# Design review: a nanobody against HPr

The starting design was a 122-residue nanobody set against the β-sheet and adjoining loops of the phosphocarrier protein HPr from Burkholderiaceae. None of these binders was made or assayed, so all structures and outcomes are predictions.

Target sequence: MAQALIEIGPKWGRYDTARAGEALAGAAGRFQSDIVVVANGRHANAKDAMSVVALRAKCGTRMQILSSGPDEDDALDSLASLLTQR

Starting nanobody: QVQLVETGGGLVQAGGSLRLSCAASGNISRFLAVGWYRQAPGKQRELVAAILSRGNTIYADSVQGRFTISRDNAKNAVYLQMNSLTPEDTAVYFCNAFPRQPRYSSSGGEYWGQGTQVTVSS

Computed backbone of the complex, before any changes:
């Protein structure tokens, strides 16, 4: 199991909410590992775009990423990089 | 369709303990996460604790060290052991679950119980 606590970067705030959810879900969906994200008092399957949108995460939101599976470190690194982009 | 039923709520004095149970109508091992939310009067529903399919746990900062989530696959249930309770823990507690496989078409993938009241008196 791999995990990190990150702060969402400004690029996330520029996306339409639906596009942001689809982008995260698409990126997460490329990995075999299970991925859960936690923000704003909610948790979500990172591979489910609608659940990610429901987090209402924005630039500056603290988010926990939990990855468990055969490619867990690669998944964590990829999502953390995506979510913290400037 | 999955049904989640919470039990174990009630009235307890500050410093006391309660154990909540969430029984599922389906096999709980199929869910990516099963957990507990709570909603106090006038407040938004918030995540308290969750247990992932592989056993990893998540806790809200406010309950870390006092609450323990656990899973019993033989009984198809998830438990929340709540110790050192304070009046600020007073809320309706809801069981929540979502599947591993992402939803492609429609509704949100989460399942919710109807809730059980926990009241902590001073």
């Amino acid at each position: 199991m791999a995990q990190a606590l990150i702060e969402i970067g400004p690029k996330w705030g520029r996306y339409d909410t639906a596009r942001a959810g689809e982008a995260l879900a698409g990126a997460a969906g490329r990995f075999q590992s299970d991925i859960v994200v936690v923000a704003n008092g909610r948790h979500a399957n990172a591979k489910d775009a609608m659940s990610v949108v429901a987090l209402r995460a924005k630039c500056g939101t603290r988010m926990q990423i939990l990855s468990s599976g055969p490619d867990e470190d690669d998944a964590l690194d990829s999502l953390a990089s995506l979510l913290t982009q400037r | 369709q999955v049904q989640l039923v919470e039990t174990g709520g009630g009235l307890v004095q500050a410093g006391g303990s309660l154990r909540l149970s969430c029984a599922a109508s389906g096999n709980i091992s199929r869910f990516l996460a099963v957990g507990w939310y709570r909603q106090a009067p006038g407040k938004q529903r918030e995540l308290v604790a969750a247990i992932l399919s592989r056993g990893n746990t998540i806790y809200a900062d406010s309950v870390q060290g006092r609450f323990t989530i656990s899973r019993d696959n033989a009984k198809n249930a998830v438990y929340l052991q709540m110790n050192s309770l304070t009046p600020e823990d007073t809320a309706v507690y809801f069981c929540n679950a979502f599947p591993r496989q992402p939803r492609y078409s429609s509704s949100g993938g989460e399942y919710w119980g109807q809730g059980t009241q926990v009241t902590v008196s001073s």

Numbering is sequential along each chain and follows no antibody scheme. Target residues are labelled HPr, and all others belong to the binder.

Framework residues Y37 and L47 held the HPr G41–H43 stretch, while F98 in CDR3 lay along HPr H43–N45. L32 in CDR1, with L52 and I58 in CDR2, covered a hydrophobic patch at HPr V36, V38 and L66. Salt bridges joined R100 to HPr D34 and E110 to HPr R42.

## The sheet face and its edge

Step 1 tried I58L, where isoleucine had rested on HPr V38 and L66. With this swap applied, predicted binding went down. Leucine kept only HPr L66, suggesting that isoleucine's branching fitted the patch better.

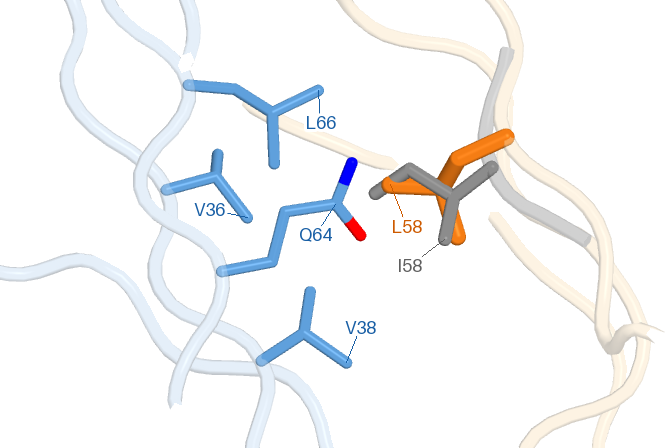
I58L beside HPr V36, V38, Q64 and L66, with the old side chain gray, the new one orange and the target blue. These views use one predicted model apiece and draw its polar contacts as dashes; a bond that most other predictions lack is treated as absent in the text.

Step 2 made R103H in CDR3, where arginine had grazed HPr D48. It amounted to a neutral swap for modelled binding and was not kept. Histidine found no lasting partner, but there had apparently been little to lose.

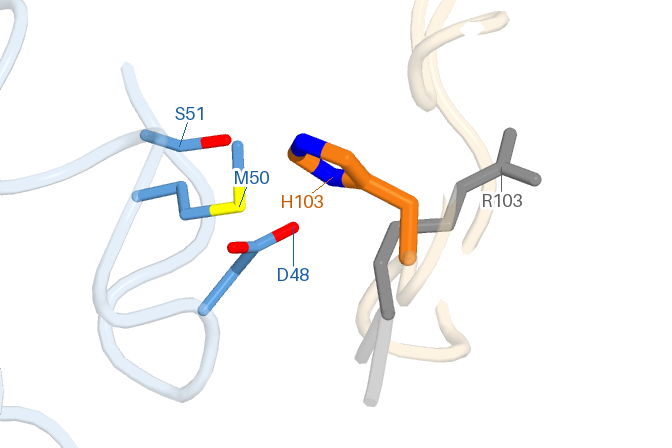
R103H near HPr D48, M50 and S51.

Step 3 tried F98L, removing the ring that lay against HPr H43, A44 and N45. The model said this strengthened the interface, and it became the running best. Leucine kept the same partners, while L52 reached HPr L66 and R54 hydrogen-bonded to HPr S68. A smaller hydrophobic residue may have let the binder settle more comfortably.

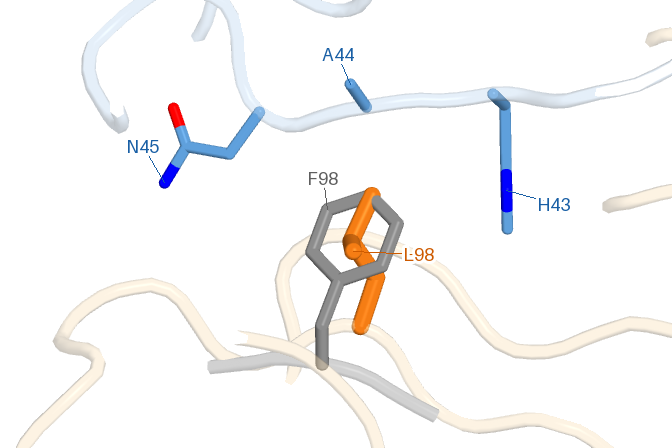
F98L beside HPr H43, A44 and N45.

Step 4 altered CDR1 by R30S, at a position with no stable hold on HPr. The predicted grip stayed about the same, and the swap was set aside. Serine was equally unengaged, consistent with a site outside the interface.

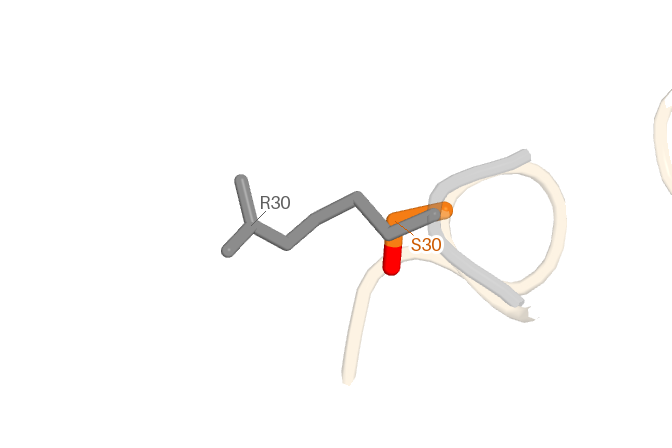
R30S, with no HPr residue close enough to draw.

Step 5 combined I58M+L98N+E110D. I58 had covered HPr V38 and L66, L98 had lined HPr H43–N45, and E110 had paired with HPr R42. The model flagged a large possible affinity loss. Methionine shifted to HPr V36 and L66, asparagine only brushed the strand, and the shorter aspartate lost the salt bridge. Any of these could have contributed.

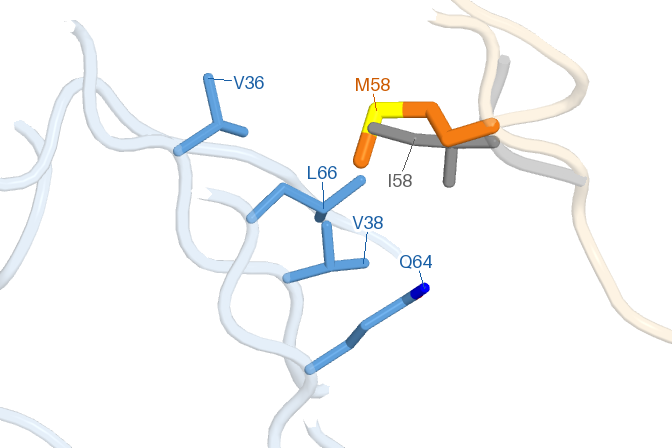
I58M beside HPr V36, V38, Q64 and L66.

## CDR2 and its neighbours

Step 6 made T57A in CDR2, where threonine had no regular target partner. With alanine in place, predicted binding stayed flat, so the running best stood. Alanine made no steady contact either, suggesting that this side chain mattered little.

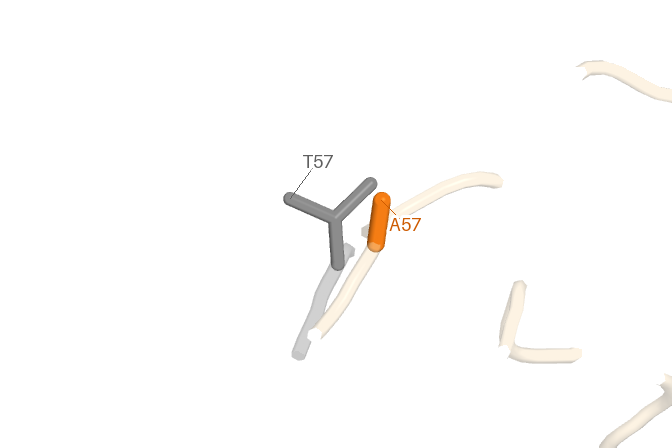
T57A, with no HPr residue close enough to draw.

Step 7 tried L32F+L52F+G108S. L32 had touched HPr D34, V36 and N45, L52 had met HPr V36 and L66, and G108 in CDR3 had skimmed HPr D48 and S51. The set was a major downgrade to computed binding. Both rings reached HPr M1 and serine hydrogen-bonded to HPr N45, but L47, I58 and L98 each lost packing. The added bulk may have displaced established contacts.

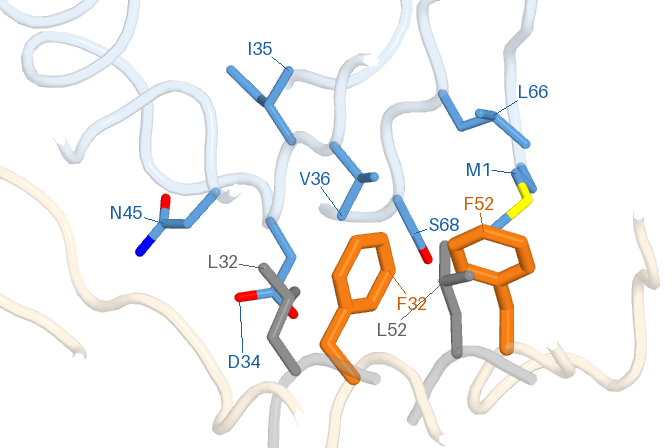
L32F+L52F among HPr M1, D34, V36, N45 and L66.

Step 8 made L52I+N56R+L98Q, at residues lying respectively against HPr V36 and L66, HPr M1, and HPr H43–N45. The model said the interface weakened sharply. Isoleucine kept its partners and arginine added HPr L66 and Q3, while glutamine bonded to the HPr H43 backbone but left HPr A44 and N45. Polarity at binder position 98 was a plausible cause, though not isolated.

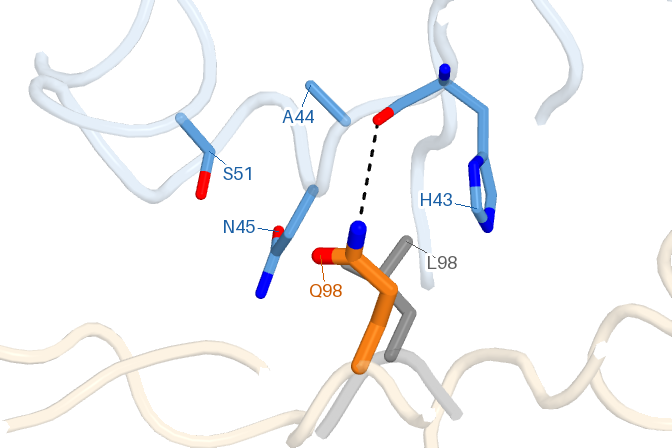
L98Q beside HPr H43, A44, N45 and S51.

Step 9 altered CDR2 by S53T, where serine had just reached HPr D34. The modelled grip was essentially unchanged, and the swap was dropped. Threonine held no steady contact, so the original touch probably contributed little.

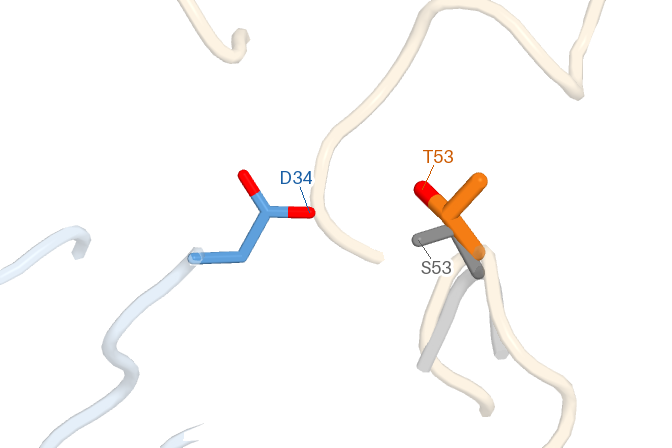
S53T near HPr D34.

## CDR3 and the polar rim

Step 10 combined R30S+N56G+G109S. Only N56 had a settled contact, with HPr M1. The model flagged a possible affinity gain, and all three swaps joined F98L in the running best. S30 stayed free, G56 largely released HPr M1, and S109 in CDR3 hydrogen-bonded to HPr D48 and S51. R54 gained a salt bridge to HPr D34 and a bond to the HPr Q32 backbone. Glycine may have let CDR2 reposition, but no single swap could be credited.

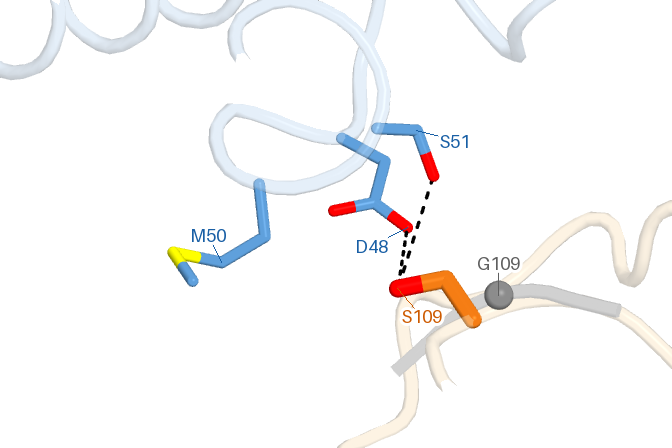
G109S beside HPr D48, M50 and S51.

Step 11 tried L98Y, where leucine now sat on HPr H43 and A44. With tyrosine there, predicted binding fell. It bonded to the HPr H43 backbone but lost HPr A44, and P99 lost its backbone bond to HPr N45. As with phenylalanine, a ring seemed to fit less well than leucine.

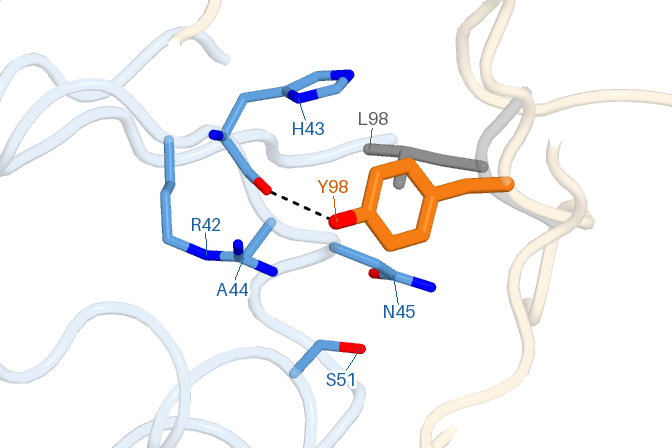
L98Y beside HPr R42, H43, A44 and N45.

Step 12 made S109R, replacing the serine bonded to HPr D48 and S51. It was a neutral swap for predicted binding and was not retained. Arginine formed no lasting contact, which suggested that those hydrogen bonds were dispensable.

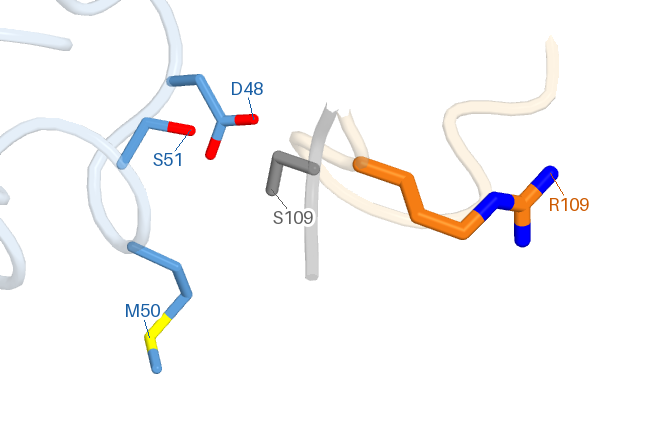
S109R near HPr D48, M50 and S51.

Step 13 tried R100M, where arginine had a salt bridge to HPr D34 and a backbone bond to HPr N45. The model said the interface stayed about as strong, and the running best held. Methionine kept only the backbone bond. R54 still paired with HPr D34, perhaps making the lost bridge redundant.

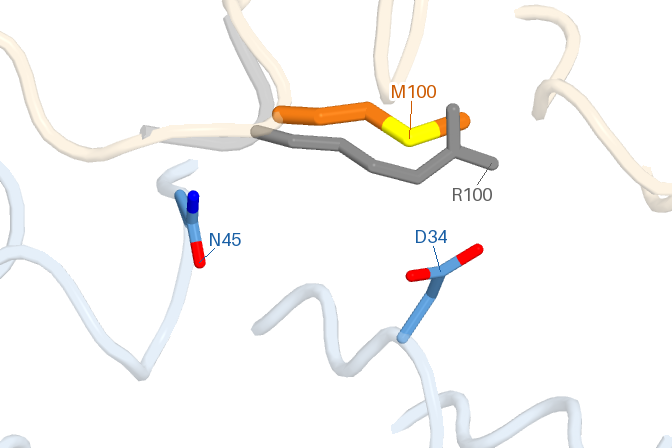
R100M beside HPr D34 and N45.

Step 14 altered the binder by R54S+L98N+S109Y. R54 had engaged HPr Q32, D34 and S68, L98 had covered HPr H43 and A44, and S109 had bonded to HPr D48 and S51. The predicted grip loosened. S54 made only glancing contacts, N98 bonded to HPr H43 but lost HPr A44, and Y109 leaned on HPr M50 and S51. Losses at binder positions 54 and 98 were the likelier causes.

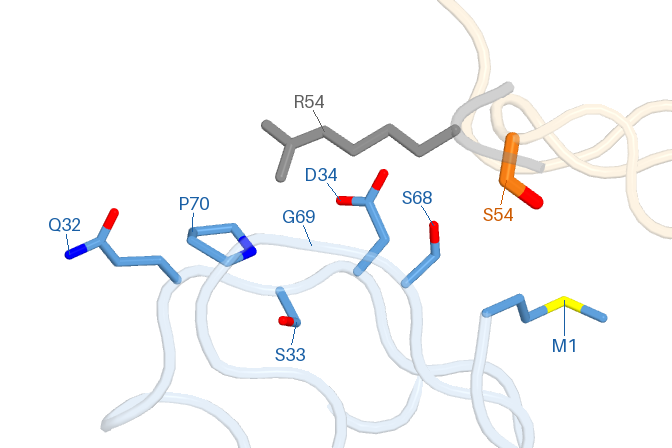
R54S near HPr M1, Q32, D34 and S68.

## The hydrophobic patch and its surroundings

Step 15 combined L32V+L98M+S109T. The old residues had contacted HPr D34, V36 and N45, HPr H43 and A44, and HPr D48 and S51, respectively. The model flagged a possible no-op for affinity, and nothing was carried forward. Valine lost HPr V36 and threonine only grazed HPr D48, while methionine spanned HPr H43–N45. A flexible hydrophobic chain apparently could stand in for L98.

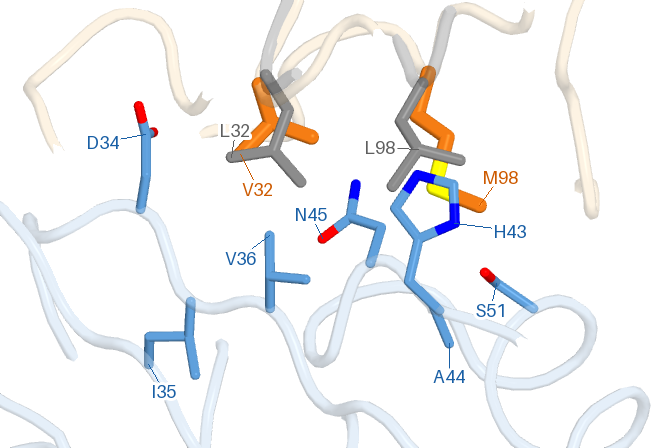
L32V+L98M beside HPr D34, V36, H43, A44 and N45.

Step 16 made S109A, removing the hydroxyl that bonded to HPr D48 and S51. With this swap applied, predicted binding stayed level, and serine remained. Alanine merely brushed both residues. Those bonds may have offered little advantage over bonds to water.

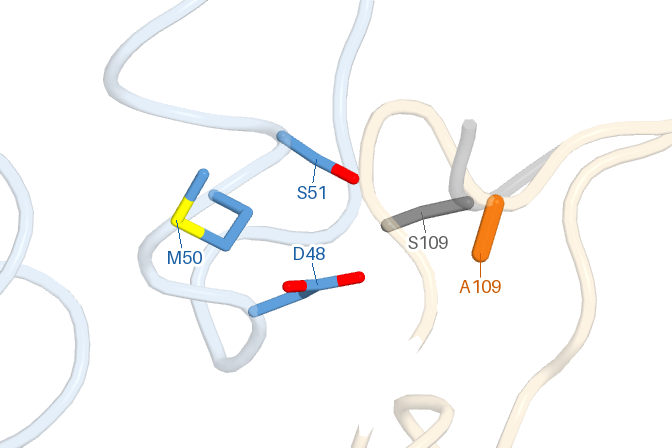
S109A near HPr D48, M50 and S51.

Step 17 tried L32V alone, shortening the residue that lay on HPr D34, V36 and N45. It counted as neutral for computed binding and was not adopted. Valine retained only HPr D34, while Y104 in CDR3 picked up HPr A25 and A49, possibly compensating.

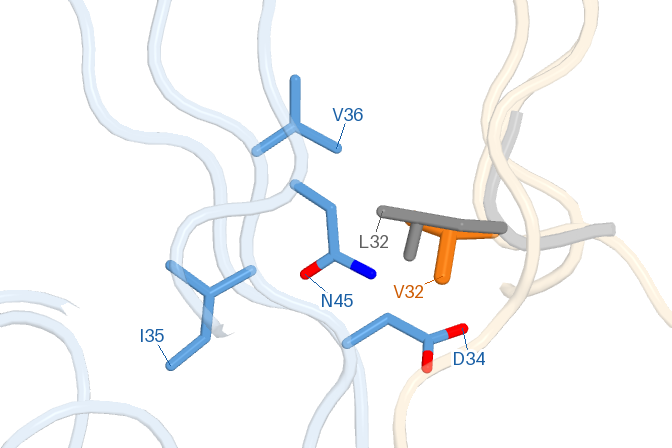
L32V beside HPr D34, I35, V36 and N45.

Step 18 made L52I+G55L+I58L in CDR2. L52 had touched HPr V36, G55 had skirted HPr M1 and S68, and I58 had covered HPr V38 and L66. The model said the interface weakened. I52 kept its partner and L55 spread over HPr M1 and L66–S68, but L58 scarcely met the sheet and R54 lost some of its hold. The decline echoed I58L alone, though filling the glycine site may also have hurt.

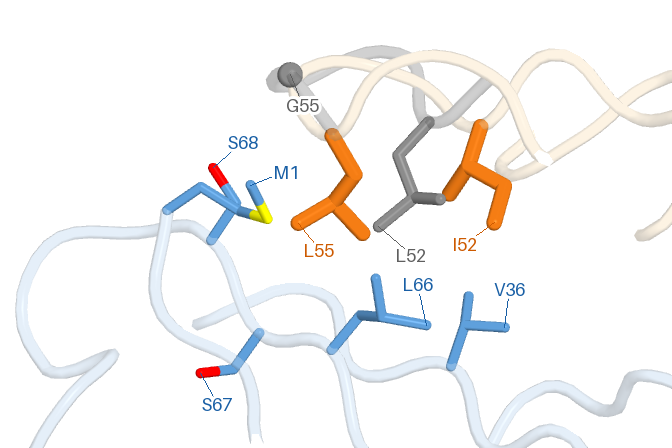
G55L+L52I beside HPr M1, V36, L66, S67 and S68.

## The whole interface

The best design came from step 10 and carried R30S+N56G+F98L+G109S. It was predicted to bind far better than the start, with a confidently modelled interface.

Final nanobody: QVQLVETGGGLVQAGGSLRLSCAASGNISSFLAVGWYRQAPGKQRELVAAILSRGGTIYADSVQGRFTISRDNAKNAVYLQMNSLTPEDTAVYFCNALPRQPRYSSSGSEYWGQGTQVTVSS

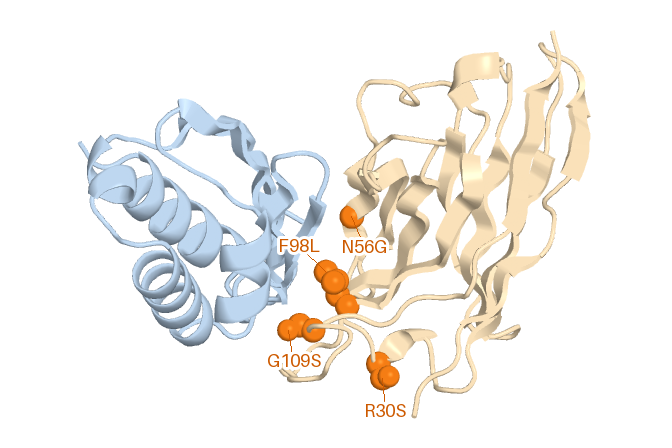
The final complex, with HPr pale blue, the binder pale orange and side chains that differ from the start as orange spheres.

The predictions favored a nonaromatic hydrophobic residue at binder position 98, against HPr H43 and A44. Leucine gave the only isolated gain, and methionine was tolerated in combination. They also favored isoleucine at position 58, over HPr V38 and L66. Arginine at 54 facing HPr D34, glycine at 56 and glutamate at 110 facing HPr R42 looked worth keeping, although each was changed only alongside other swaps. Y37 and L47 held HPr G41–H43 in the final model and were never varied.

Binder positions 30, 53, 57, 100, 103 and 109 tolerated the single swaps tried, and position 32 accepted valine. The predictions disfavored rings at 98 and leucine at 58, along with every combination that put an amide at 98 or added bulk at 32, 52 or 55. Overall, they favored a close fit on the sheet over extra contacts around its rim.